# Mutating a nanobody against a Pseudomonas DUF2384 protein

The target is a DUF2384 domain-containing protein from Pseudomonas.

Target sequence: MDAVDLPRMSVPALMEYLRAADGVSVSLERYLQVFAMHPETLAARAGVTCRELSHTPESAPVQAFIRDALRVVLMLAESGSSLDRVIFCFRNEPLPAFDYRTAEELVSAGKTDHVLQFIESWLAGAQG

Starting nanobody, numbered sequentially rather than by an antibody scheme: QVQLQESGGGVVGPGGSLRLACAFSGRTSFIAEMAWFRQTPGEERDFVAAIRIYNGRTSYGDFVEGRFTITRDNAKNTVNLQMNFLKPEDTADYYCAAKDYVDFGDDFDYWGQGTQVTVSS

The predicted pose of the binder on its target:
Amino acid sequence: MDAVDLPRMSVPALMEYLRAADGVSVSLERYLQVFAMHPETLAARAGVTCRELSHTPESAPVQAFIRDALRVVLMLAESGSSLDRVIFCFRNEPLPAFDYRTAEELVSAGKTDHVLQFIESWLAGAQG
Amino acid sequence: QVQLQESGGGVVGPGGSLRLACAFSGRTSFIAEMAWFRQTPGEERDFVAAIRIYNGRTSYGDFVEGRFTITRDNAKNTVNLQMNFLKPEDTADYYCAAKDYVDFGDDFDYWGQGTQVTVSS
């Protein structure tokens, strides 16, 4: 698998890289690579078994989690931070306002709109 | 949640010009592409024009034949459709649409309410 240069990659380039061969879904393999994520972790986040994940990566629960994760990442990238830093924060930064859960955990729990609202407020303050 | 609002429709004679505008607001960071469609009652929507937000690349329906131009104004969060040399068959409701960046399908995710264009003698 070729290495992806996240620190220098644009949002449009990332999204094109993530497009699956069917042209309509997000590629599981490329998502796992970009997010440095084990398949079993993604299966847990999407609420499916590892077998379901491997056989039907285009299924609604898998794609819904991935698309929401990408929405949060895209909004975080409006800060001007590079994609590698944004993805690292998405996966690892504990959020005190949300009982120290990460944005990834909140997306998994169906709280994507809450996370997006939090980021919108943070960006509005940062932009001045 | 993206909100789209069209304006600029109206009545014009054959050969005339109109400029439609689509104001967009809300979570606009998710928008990869904006487009105009048109529809007459009882018919399917026809693709008019589209513009990709990041690189400005445009595309047009075949019936446009160089008469319409889609542009984007980042400062005003608007997408405009300049329509020249209008013909009676251009009479329709014109809809602005937006496509979410993470939905790779052909369908557009957000739609405006529409603005009527009438070309009459």

The structures and binding effects described here, however plausible, are predictions and not measurements.

1. The first trial is R27L. In the binder's CDR1 loop, R27 lies against target M75, L116 and E120 and forms salt bridges with D113 and E120. In this model, R27L appears to leave the binder far worse at binding the target, and the starting design is retained. The variant has no reliable placement on the target. Leucine is hydrophobic, like the stem of arginine, but is shorter and uncharged, so loss of the salt bridges is a likely cause.

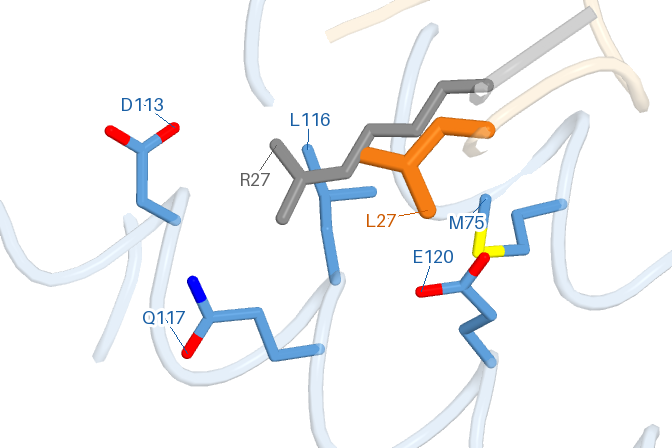
R27L is shown with the old side chain in gray, the new one in orange, and target M75, D113, L116 and E120 in blue. Here and below, any dashes link polar atoms that lie close in one sampled model; the text follows the consensus of the predictions, so the two can differ.

2. R27H replaces the same arginine, the partner of target D113 and E120. What R27H produces is much weaker predicted binding than the starting design, so R27 stays. Again no dependable complex emerges. Histidine is polar but short and mostly neutral; together with the leucine result, this suggests that the acidic patch calls for reach and positive charge.

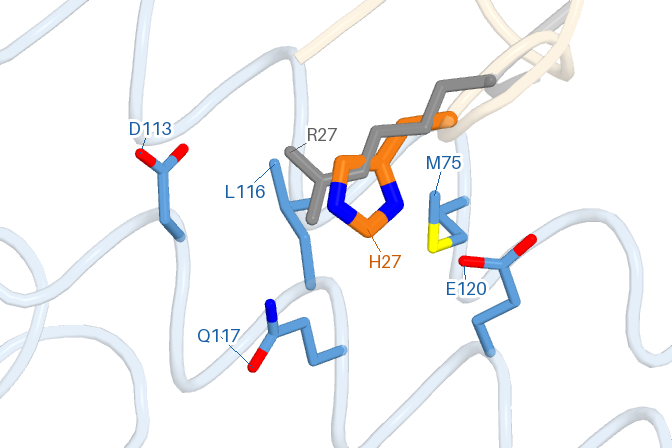
R27H is shown beside target M75, D113, L116 and E120.

3. The next trial is S29G/D100G/Y101H/F104H. Binder S29 hydrogen-bonds to target E78, and D100 pairs with target R71. Y101 contacts target V11, P12, M15 and L74, while F104 sits among target M15, L18, R19, V24, S25 and V26. If the binder takes on these mutations, its engagement with the target is predicted to be severely impaired, and none is kept. The bound arrangement becomes uncertain. Losing polar partners and aromatic bulk could both contribute, but their effects cannot be separated.

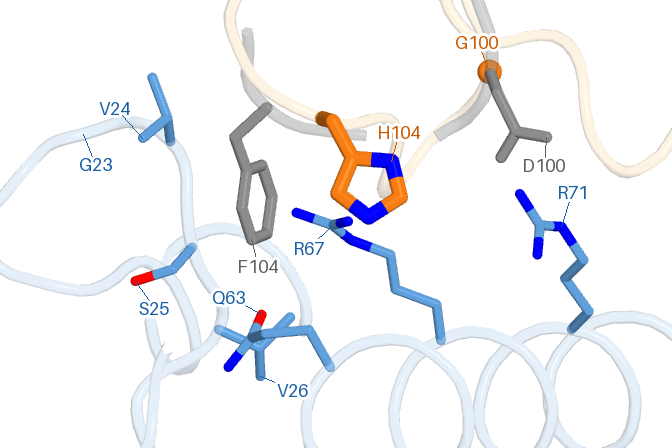
F104H and D100G are overlaid on the earlier design's pose, near target V24, S25, V26, R67 and R71.

4. F104L changes only the CDR3 phenylalanine, which rests between helical target residues M15 and L18 and the loop containing V24 to V26. In this model, F104L appears to leave the binder much poorer at binding than the starting design, and it is discarded. No trustworthy contacts can be assigned. Since leucine is also nonpolar, the site probably depends on the size and flat face of the ring.

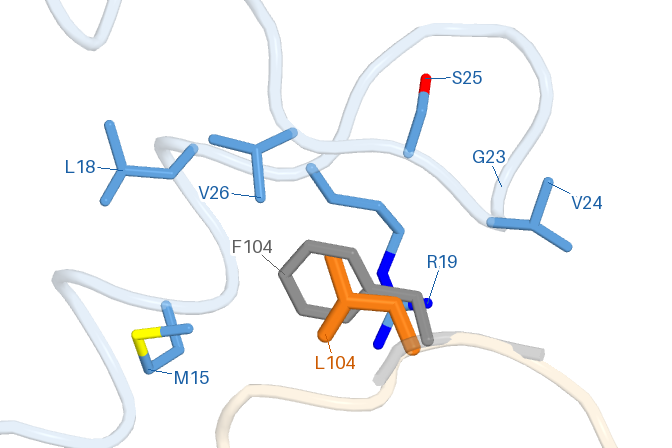
F104L is shown among target M15, L18, R19, V24, S25 and V26.

5. R27Y/F30E/Y54S/F104D alters the salt-bridging R27 and the loop-facing F104. It also replaces F30, which touches target R71, M75 and L116, and Y54 in CDR2, which leans on target P12. What the combination produces is far weaker computed binding, so the starting design stands. The variant finds no convincing position. Putting carboxylates against largely nonpolar surfaces is plausibly costly, although no single mutation can be blamed.

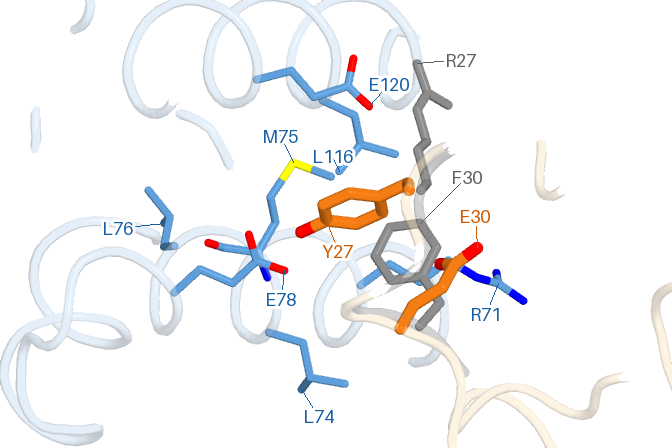
R27Y and F30E are overlaid on the earlier design's pose, near target R71, M75, E78, L116 and E120.

6. D100E lengthens by one methylene the CDR3 acid that forms a salt bridge with target R71. If the binder takes on D100E, its engagement with the target is expected to be greatly enhanced, and this variant becomes the best design so far. E100 pairs with the same arginine, so the contacts alone do not explain the gain. The longer side chain may meet R71 with better geometry.

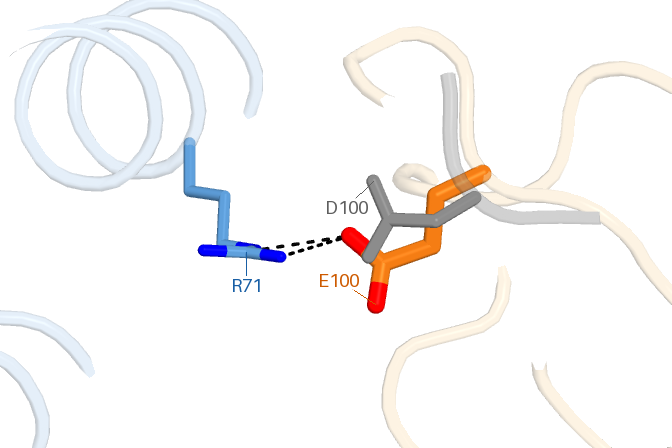
D100E is shown with target R71.

7. R27K/S29N/F104W/G105F is made on the E100 design. Here binder R27 pairs with target D113 and E120, S29 bonds to target E78, and G105 only grazes target V24. F104 supplements its packing with a backbone hydrogen bond to target R19. In this model, the mutations appear to leave the binder far worse at binding, and they are dropped. The complex cannot be modelled with confidence. Lysine keeps the charge and tryptophan the aromaticity, so shape may be at fault, perhaps through crowding at positions 104 and 105.

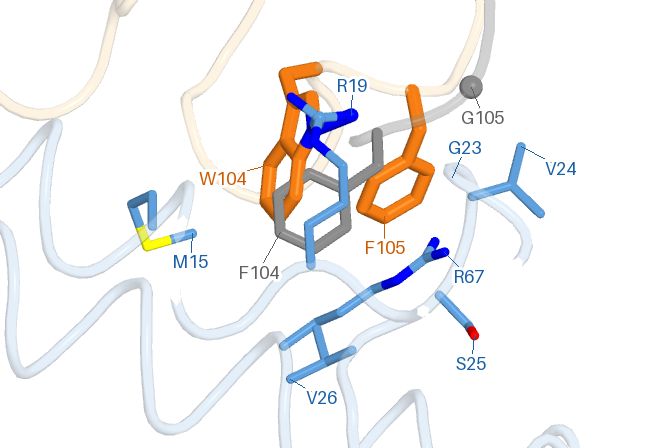
F104W and G105F are shown with target M15, R19, V24, V26 and R67.

8. F30L replaces the CDR1 ring that lies on target R71, M75 and L116. What F30L produces is tighter predicted binding, and it joins D100E in the best design so far. L30 keeps target R71 and M75 but touches L74 in place of L116. A smaller, flexible hydrophobic group may settle more closely against this helix.

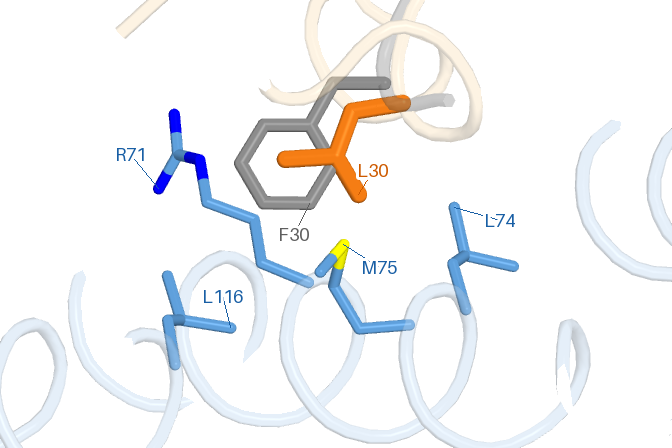
F30L is shown with target R71, L74, M75 and L116.

9. N55D puts a negative charge on a CDR2 residue that has no persistent contact with the target. If the binder takes on N55D, its engagement is predicted to be roughly preserved, and the mutation is not carried forward. D55 also lacks a stable partner, which probably explains why the charge matters little.

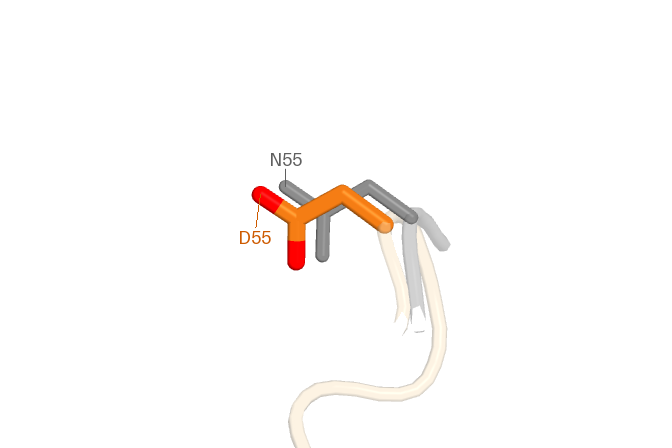
N55D is shown with no target residue close enough to draw.

10. R27W/S29L/Y54R/F104L involves all three CDRs. On the target, the old residues meet the D113 and E120 patch, E78, P12 and the surface around M15 and V24, respectively. In this model, the set appears to leave the binder much worse at binding than the best design so far, and it is set aside. No reliable binding mode remains. F104L is damaging alone in trial 4 and might suffice here, while removing R27 probably adds to the loss.

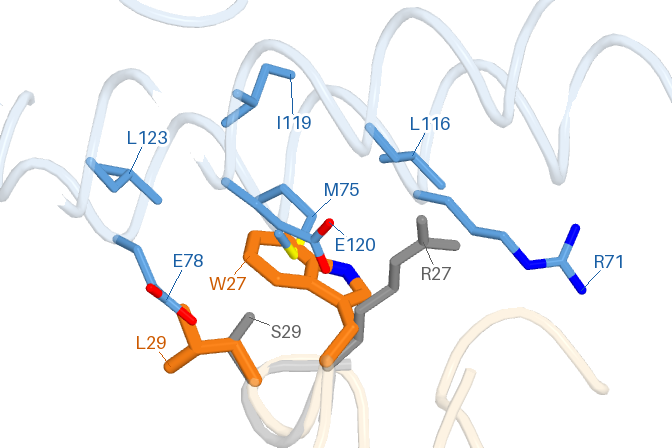
R27W and S29L are overlaid on the earlier design's pose, near target M75, E78, L116 and E120.

11. F108Y adds a hydroxyl to a CDR3 ring that makes no lasting target contact. What F108Y produces is essentially unaltered predicted binding, so F108 stays. The tyrosine gains no steady contact either, suggesting that this position lies outside the working interface.

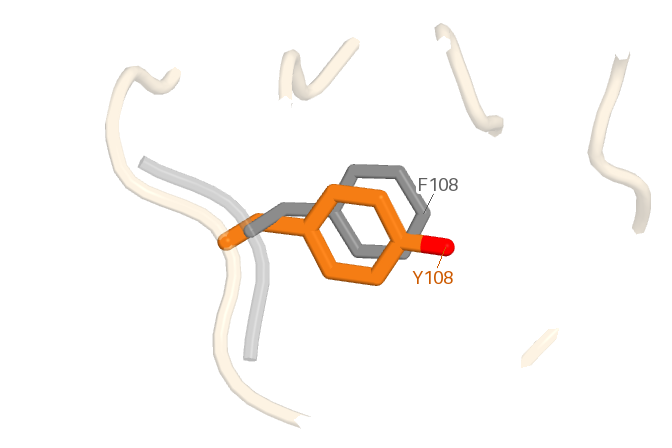
F108Y is shown without target residues, none being near enough to draw.

12. In S29A/Y54H/D103N/D107G, the old S29 touches and hydrogen-bonds to target E78, and Y54 rests on target P12. Binder D103 and D107, in CDR3, have no regular target partners. If the binder takes on these mutations, its engagement is predicted to be enhanced, and all four enter the best design so far. A29 still touches E78 without the hydrogen bond, and H54 still meets P12, so the contacts offer no clear explanation. Removing two negative charges might improve the electrostatics or the loop's conformation, but no mutation can be credited individually.

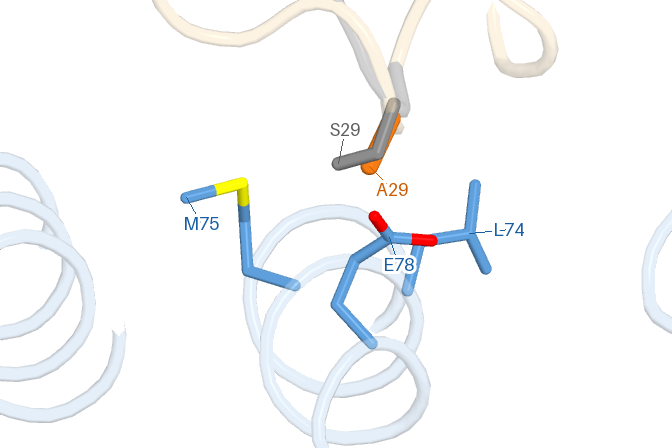
S29A is shown with target L74, M75 and E78.

13. R27K/E100Q/Y101T/F104A changes the binder's salt-bridging residues, R27 and E100, along with the CDR3 rings that share target M15. What this set produces is far weaker modelled binding, and it is not kept. The variant cannot be placed with any certainty. Glutamine lacks the charge that pairs with target R71, and threonine and alanine cover much less surface than the rings, so several losses probably combine.

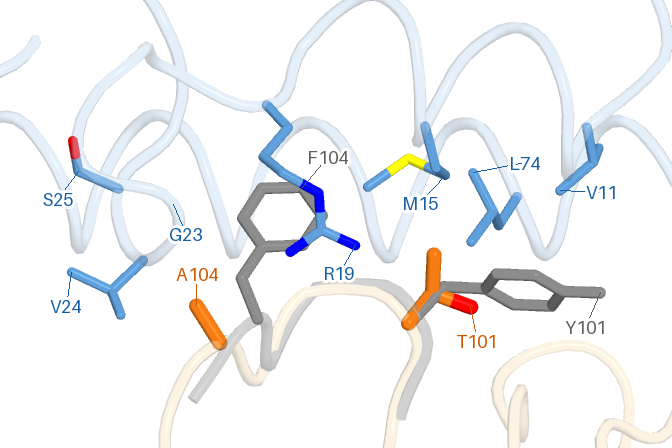
F104A and Y101T are overlaid on the earlier design's pose, near target V11, M15, R19, V24 and L74.

14. L30I substitutes an isomer for the leucine touching target R71, L74 and M75. In this model, L30I appears to leave the binder worse at binding, so L30 remains. I30 retains target R71 and M75 but loses L74. Branching next to the backbone may keep it from reaching that residue, which the less favored phenylalanine also misses.

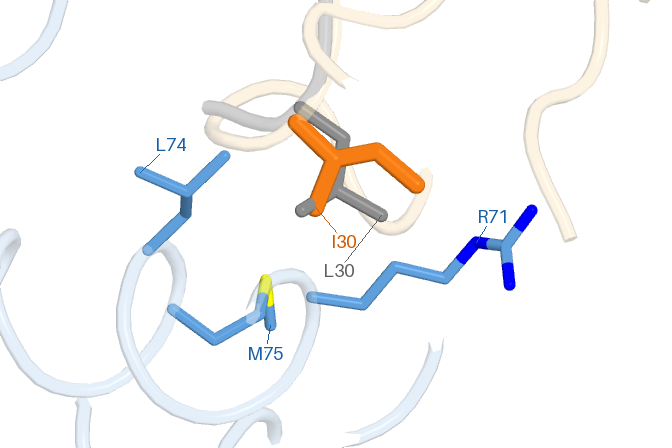
L30I is shown with target R71, L74 and M75.

15. E100F puts an aromatic ring in place of the glutamate paired with target R71. If the binder takes on E100F, its engagement is expected to be greatly impaired, and E100 is retained. F100 makes no stable target contact, and binder R27 now lies close to the likewise positive target R71. The missing salt bridge, perhaps compounded by this repulsion, is the likely cause.

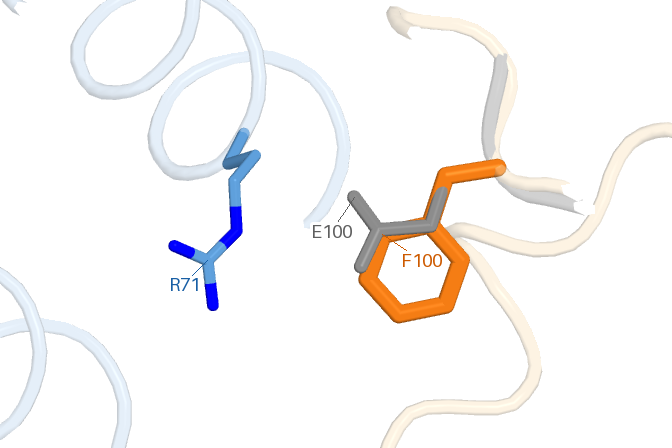
E100F is shown with target R71.

The best design overall carries S29A/F30L/Y54H/D100E/D103N/D107G. It is predicted to bind far better than the starting nanobody, and its interface is modelled with confidence.

Final sequence: QVQLQESGGGVVGPGGSLRLACAFSGRTALIAEMAWFRQTPGEERDFVAAIRIHNGRTSYGDFVEGRFTITRDNAKNTVNLQMNFLKPEDTADYYCAAKEYVNFGDGFDYWGQGTQVTVSS

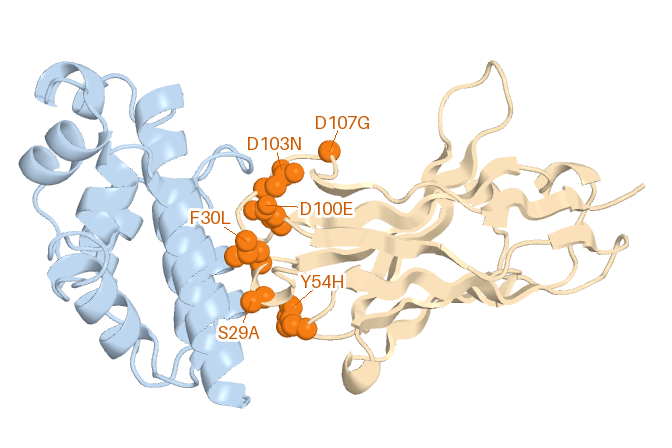
The final complex shows the target in pale blue and the binder in pale orange, with side chains that differ from the start as orange spheres.

Against this target, the predictions favor long, complementary charged side chains beside well-fitted hydrophobic ones. Arginine at binder position 27 pairs with target D113 and E120, and glutamate at 100 suits target R71 better than aspartate does. At binder position 30, leucine is preferred to phenylalanine or isoleucine against target R71, L74 and M75. At 104, phenylalanine is favored between target M15 and the V24 to V26 loop. Binder Y101 covers target V11, P12, M15 and L74, while V102 adds packing and a backbone hydrogen bond to target R67, though neither is tested alone.

At the margins, the predictions accept alanine at binder position 29 and histidine at 54 together with neutral residues at 103 and 107, and they are indifferent to the mutations tried at 55 and 108. They disfavor removing the charge at 27 or 100, exchanging the ring at 104 for leucine, and replacing several of the main contact residues at once.